Interviewer: A helix glutamate, with an arginine from the starting antibody paired against it, marks this site. The target is a type II toxin-antitoxin HicA family toxin from the Parcubacteria group, and the binder is an Fv, numbered sequentially along each chain.

The target sequence is: MSRLKNWSFKDLENFLRDYKFNLGHIEGSHYFFNGRVNGIDRVVQVIYSKKEKGGQSDKTMKFAVKHSGIPKEYFMEWKASRSVHNEIID

The starting heavy and light chains are: VH: EVQLVESGPGLVQPSQSLSITCTVSGFEFKYSQIHWVRQSPGKGLEWLGVIRALDRKYYNAAFISRLSITKDNSKSQVFFKMNSLQPNDTAVYYCDRRDKGENAVSYWGQGTLVTVSA VL: DVLMTQSPLSLPVSLGDQASISCRSSQTLLHSNGDNYLEWYLQKPGQSPKLLIYKASERAYGVPDRFSGSGSGTDFTLKISRVEAEDLGVYYCFQNLKRQNTFGGGTKLEIK

Predicted starting complex, target first:
Amino acid sequence: MSRLKNWSFKDLENFLRDYKFNLGHIEGSHYFFNGRVNGIDRVVQVIYSKKEKGGQSDKTMKFAVKHSGIPKEYFMEWKASRSVHNEIID
Amino acid sequence: EVQLVESGPGLVQPSQSLSITCTVSGFEFKYSQIHWVRQSPGKGLEWLGVIRALDRKYYNAAFISRLSITKDNSKSQVFFKMNSLQPNDTAVYYCDRRDKGENAVSYWGQGTLVTVSA
Amino acid sequence: DVLMTQSPLSLPVSLGDQASISCRSSQTLLHSNGDNYLEWYLQKPGQSPKLLIYKASERAYGVPDRFSGSGSGTDFTLKISRVEAEDLGVYYCFQNLKRQNTFGGGTKLEIK
Repeated sequence: MSRLKNWSFKDLENFLRDYKFNLGHIEGSHYFFNGRVNGIDRVVQVIYSKKEKGGQSDKTMKFAVKHSGIPKEYFMEWKASRSVHNEIID
Repeated sequence: EVQLVESGPGLVQPSQSLSITCTVSGFEFKYSQIHWVRQSPGKGLEWLGVIRALDRKYYNAAFISRLSITKDNSKSQVFFKMNSLQPNDTAVYYCDRRDKGENAVSYWGQGTLVTVSA
Repeated sequence: DVLMTQSPLSLPVSLGDQASISCRSSQTLLHSNGDNYLEWYLQKPGQSPKLLIYKASERAYGVPDRFSGSGSGTDFTLKISRVEAEDLGVYYCFQNLKRQNTFGGGTKLEIK
């Protein structure tokens, strides 16, 4: 069972910034982060809610993995140790 | 409870290979970083290498030609192999997990002494 | 290839003294995210190393507040405000910013 659990908005924002994504624009509650992974430009959407009572939804996290081009395993490693795989973002 | 235990041969003849197994329990091993460190008698700590997520590996440059780190997730084991040992490779060898998340704790094995006969 | 230089190599103290240990790196350890990737470990006689400080200044779980880390970039300091007998041993700084991690040479804290 390797789902990405207990990721807050701040956790996901920090993860994306550690992987050299930057906030591009905001549309309503949708925050769009821009980055470059494996030589490809990427956009990751994160949803902000003031009433957020848990982490990001499973759906949001699945899209973050898919759209960032970053392996799910690197998300999990980062959550455990805050380590970054710089080779995919150079 | 997180545990790491090194299991090694104790005594090795010159020019032979060293194999050490690090057996881990009490955490989700698959996505953790496992580091290898040694300490020669009366000397300081020397970092040897790490195995990371998706089996990414980084080695101390001085050892890269003779060191191999692998793992078996189904057995919760990390394997350390170093070729062409010399007497100055005599040391206590450690495996460790470094966790800087919410707990900010490091977990080290007790170490295993490897002696390379002179 | 980051060289980590500690001083002093040996630090004799009396119990209750303040102790100060220096670590200098050959390259900056400050990441663009604002964190310094510098750690301090204590190895007591006959034991495995234990993490004391990470990110240059953050105390690991269970570490007493008499331990403090400071510094940024290439110059770092570990201070112990009042040395106790349990603090004796060898202190190592460690960098984990670069792929090839590096320990410093160690500083032995011992009784005069």

What surrounds that glutamate?

Designer: The structures and all changes in binding come from a computer model's assessment of each variant, not from measurement. The glutamate is target Glu77, salt-bridged to heavy Arg52. Heavy Ala53 and Leu54 lie against target Glu73 and Tyr74, while heavy CDR3 reaches target Ala80. Residues I don't call heavy or light are the target's.

Interviewer: What does heavy Asp99Ser do in CDR3?

Designer: It is predicted to be tolerated, and the working design stays. Aspartate grazes Ala80, and serine only brushes Ala80 and Ser81. Heavy Arg52 gains a hydrogen bond to His85, while heavy Gly101 loses its backbone bond to Ala80.

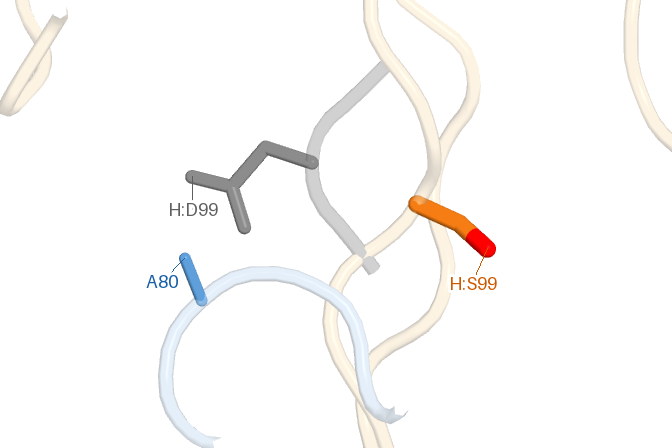
Heavy Asp99Ser near Ala80, with the old side chain gray, the new one orange and target residues blue. Only one of the repeated predictions is pictured each time, with dashes for its possible hydrogen bonds; the text goes by what most predictions agree on, which may be fewer bonds.

Interviewer: And heavy Tyr31Asp with heavy Arg56Tyr?

Designer: The pair is computed to be unfavorable and is dropped. The CDR1 tyrosine rests on Glu73 and Met76, and the CDR2 arginine salt-bridges Glu87. The new design cannot be placed reliably, though added negative charge may suit this acidic surface poorly.

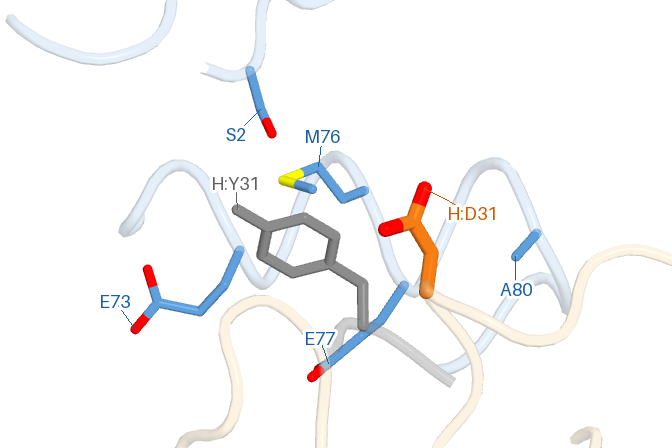
Heavy Tyr31Asp with Glu73, Met76 and Glu77.

Interviewer: What about heavy Ala53Tyr with light Asn33His?

Designer: This design underperforms in silico and is set aside. The alanine nestles against Glu73, Tyr74 and Glu77, and the light CDR1 asparagine hydrogen-bonds to Asp18. Tyrosine might crowd the helix, but the new arrangement is too uncertain to blame either edit.

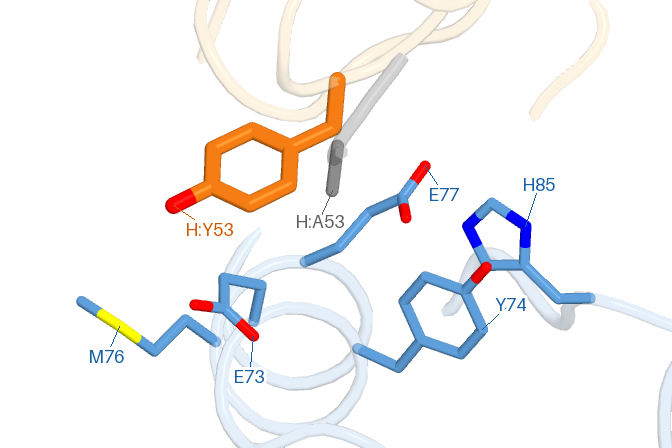
Heavy Ala53Tyr with Glu73, Tyr74 and Glu77.

Interviewer: How do heavy Ala53Val and heavy Asp99Ile fare?

Designer: The modelled interface improves greatly, making this the working design. Valine keeps alanine's neighbors and adds a backbone hydrogen bond to Glu77. Isoleucine settles against Ser81, where aspartate hardly reached the target. Heavy Arg52, Arg56 and Arg97 gain hydrogen bonds, although heavy Tyr31 and Gln33 give up some contacts. Branched nonpolar side chains plausibly fit more snugly, but neither edit can take sole credit.

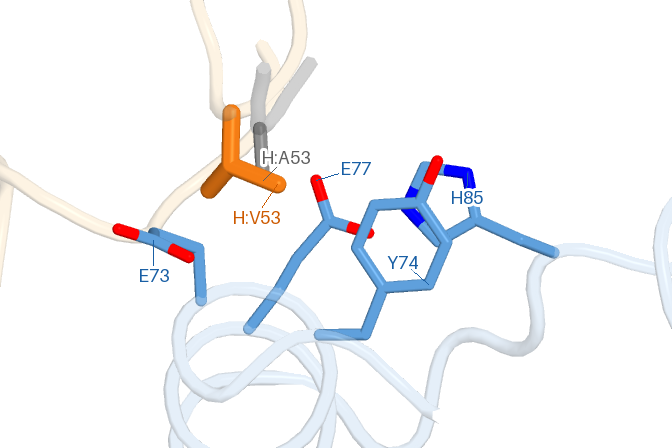
Heavy Ala53Val with Glu73, Tyr74, Glu77 and His85.

Interviewer: What follows from heavy Arg56Lys?

Designer: It is predicted to be advantageous and is kept. Arginine hydrogen-bonds to Tyr74 at this stage, whereas lysine leans against it. Lysine's flexible carbon chain may suit the ring while preserving positive charge.

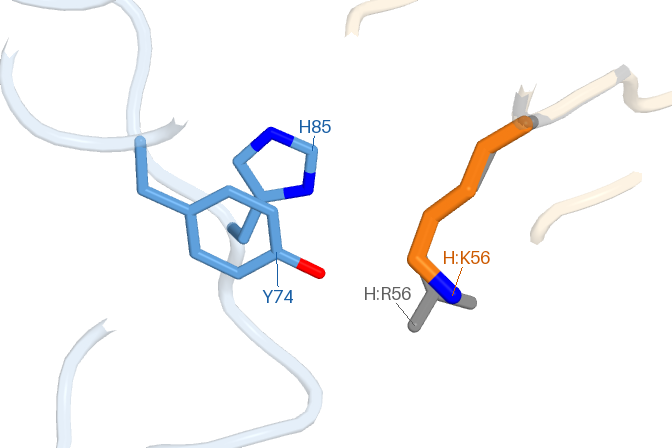
Heavy Arg56Lys with Tyr74 and His85.

Interviewer: And heavy Lys100Phe, in CDR3?

Designer: That is superior by the score and joins the working design. Both residues make a backbone hydrogen bond with Ser81 and lie against Arg82, so removing a positive charge beside that arginine may help. Light His31 also gains a hydrogen bond to Asn86's backbone as light Tyr37 loses its bond to Asn86.

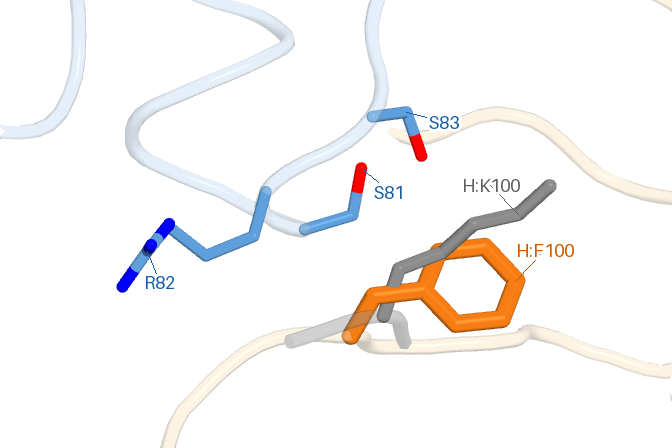
Heavy Lys100Phe with Ser81, Arg82 and Ser83.

Interviewer: What happens with heavy Leu54Arg?

Designer: The modelled interface deteriorates, so leucine stays. Both touch Pro71, Glu73 and Tyr74, so the contacts alone don't explain it. The proline and tyrosine rings may prefer a nonpolar partner, despite the nearby glutamate.

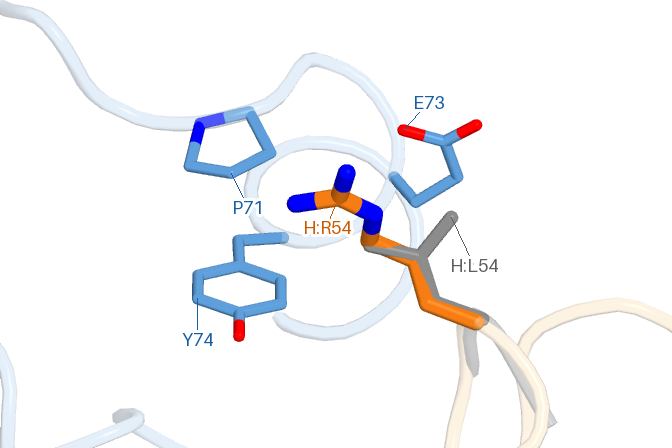
Heavy Leu54Arg with Pro71, Glu73 and Tyr74.

Interviewer: How about heavy Tyr31Asn with light Tyr37Ser?

Designer: They are computed to be roughly neutral and aren't adopted. Asparagine keeps tyrosine's contact with Met76, but serine cannot hold Asn86 as the light CDR1 ring does. Heavy Phe100 leaves Arg82, and light His31 loses its Asn86 hydrogen bond, apparently at little net cost.

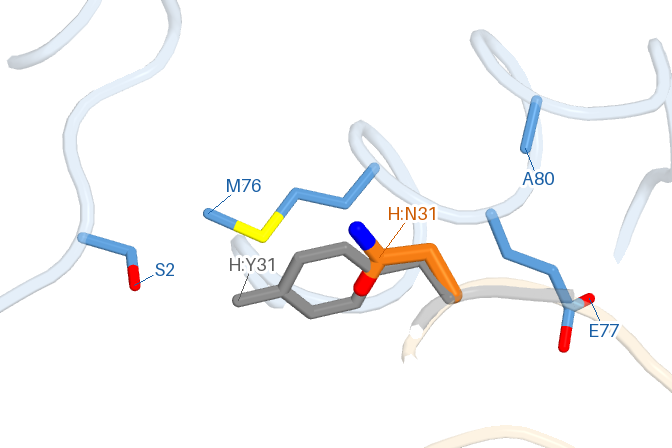
Heavy Tyr31Asn with Ser2, Met76, Glu77 and Ala80.

Interviewer: What of heavy Arg52Lys with light Ser32His?

Designer: The combination is inferior by the score and is discarded. Lysine still touches His85 but loses arginine's hydrogen bond there and the Glu77 salt bridge. Histidine shifts serine's hydrogen bond from the backbone of Asp90 to that of Ile89. Arginine's broad guanidinium may link partners that lysine cannot, though the light edit could contribute too.

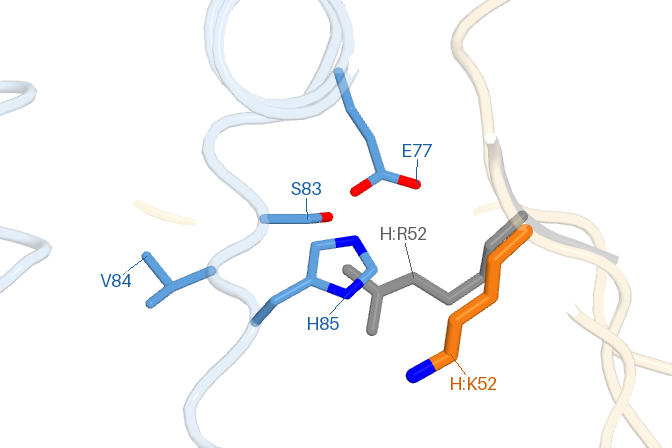
Heavy Arg52Lys with Glu77, Val84 and His85.

Interviewer: And heavy Arg98Lys with light Asp35His?

Designer: This outperforms the working design in silico and replaces it. Heavy position 98 only skims the Ser81 loop either way. The light CDR1 histidine gives up aspartate's salt bridge with Lys20 and grazes Asp18, while light Ser32 gains a hydrogen bond to Lys20. Heavy Lys56 and Phe100 come away from Tyr74 and Arg82. These contacts don't account for the gain.

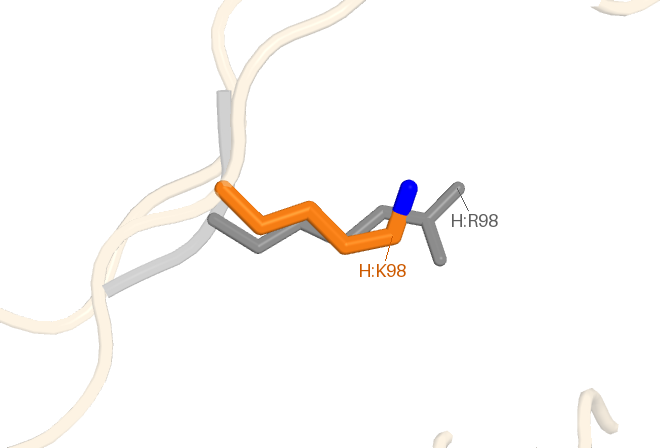
Heavy Arg98Lys, with no target residue close enough to draw.

Interviewer: What do heavy Leu54Phe and heavy Ile99Thr bring?

Designer: They are predicted to be very damaging, and neither is kept. Both retain their predecessors' neighbors, while light Leu97 loses its backbone hydrogen bond to Asn86 and light CDR1 gains bonds to Asp18 and Asp90. Phenylalanine may be too bulky or threonine too polar, but the contacts don't settle it.

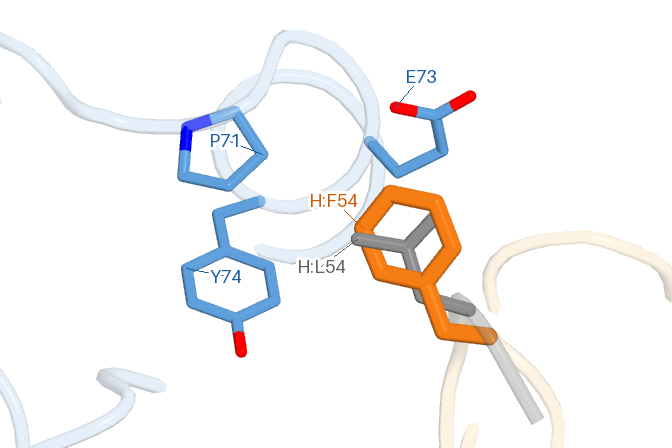
Heavy Leu54Phe with Pro71, Glu73 and Tyr74.

Interviewer: And heavy Leu54Gly alone?

Designer: It is computed to be unfavorable, so leucine remains. Glycine abandons Pro71 and Tyr74 and scarcely reaches Glu73. New light CDR1 hydrogen bonds don't compensate, suggesting that this patch needs a side chain covering it.

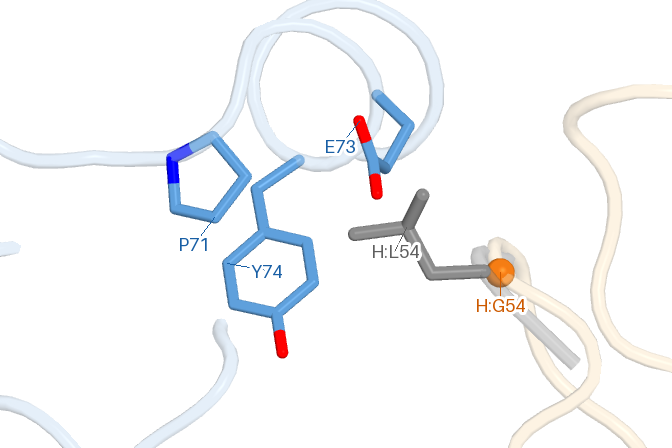
Heavy Leu54Gly with Pro71, Glu73 and Tyr74.

Interviewer: How does heavy Phe100Asn with light Tyr37Val turn out?

Designer: The modelled interface deteriorates sharply, and the working design stands. Asparagine keeps the Ser81 backbone bond and touches Arg82, but valine loses tyrosine's hold on Asn86. Light His31 leaves Ile89, and light Leu97 loses its Asn86 bond. Replacing this tyrosine was tolerated in another pairing, which casts suspicion on the heavy edit without isolating it.

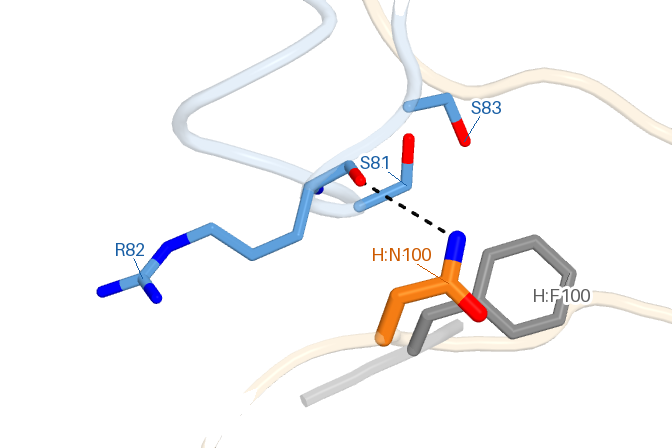
Heavy Phe100Asn with Ser81, Arg82 and Ser83.

Interviewer: What about heavy Arg52Phe with heavy Leu54Gln?

Designer: That underperforms badly in silico and is dropped. Arginine ties together Glu77, His85 and the Val84 backbone, and leucine covers the Pro71 patch. No dependable structure emerges for the replacements, but phenylalanine cannot form those polar bonds, and glutamine is less hydrophobic than leucine.

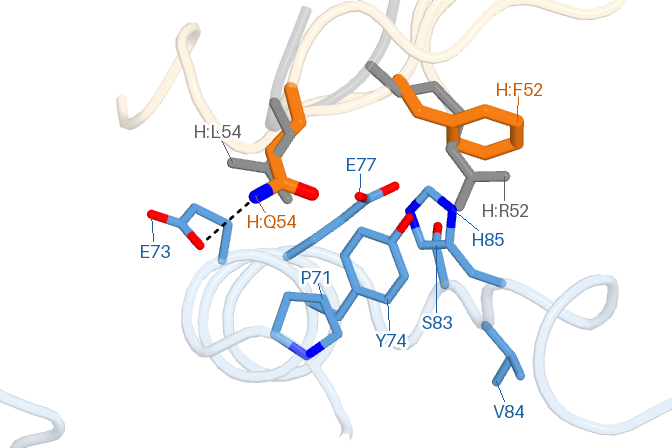
Heavy Arg52Phe and Leu54Gln with Pro71, Tyr74, Glu77, Val84 and His85.

Interviewer: And heavy Lys98Gln?

Designer: It is about level by the score and isn't carried forward. Either side chain just brushes Ser81, so positive charge seems dispensable here. On the other chain, light Lys98 gains a salt bridge with Asp90.

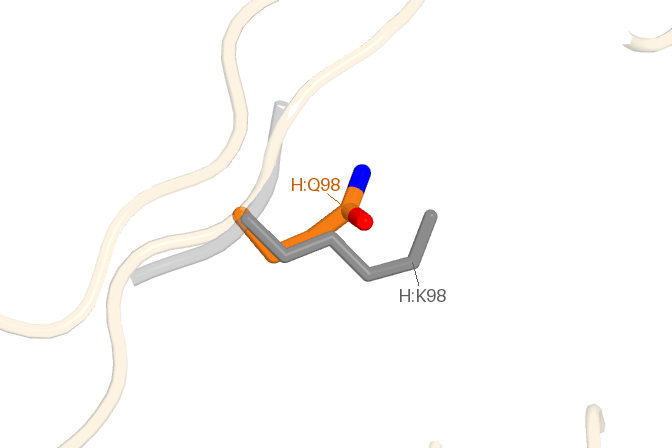
Heavy Lys98Gln, with no target residue close enough to draw.

Interviewer: Which design comes out best overall?

Designer: The one carrying heavy Ala53Val, Arg56Lys, Arg98Lys, Asp99Ile and Lys100Phe, plus light Asp35His. It is far superior to the start by the score, with a confidently predicted interface.

Its sequences are: VH: EVQLVESGPGLVQPSQSLSITCTVSGFEFKYSQIHWVRQSPGKGLEWLGVIRVLDKKYYNAAFISRLSITKDNSKSQVFFKMNSLQPNDTAVYYCDRKIFGENAVSYWGQGTLVTVSA VL: DVLMTQSPLSLPVSLGDQASISCRSSQTLLHSNGHNYLEWYLQKPGQSPKLLIYKASERAYGVPDRFSGSGSGTDFTLKISRVEAEDLGVYYCFQNLKRQNTFGGGTKLEIK

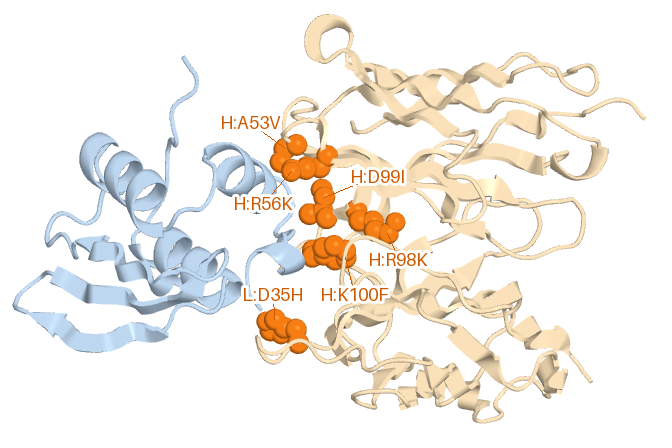
The final complex, with the target pale blue, the binder pale orange and side chains that differ from the start as orange spheres.

Interviewer: So what does this target want from a binder?

Designer: The predictions favor a heavy CDR2 with arginine at 52 linking Glu77, Val84 and His85, a compact nonpolar residue at 53, and leucine at 54 over Pro71 and Tyr74. Lysine is preferred to arginine at heavy 56, though its Tyr74 contact doesn't persist. Heavy CDR3 does best with isoleucine at 99 and phenylalanine at 100 beside Ser81, while heavy 98 is more forgiving. Light CDR1 and CDR3 supply contacts around Lys20 and from Asn86 to Asp90.

The predictions disfavor arginine or glycine at heavy 54. On the less direct evidence of paired edits, they also argue against replacing heavy Arg52, putting large rings at heavy 53 or 54, and trading heavy Ile99 or Phe100 for small polar residues.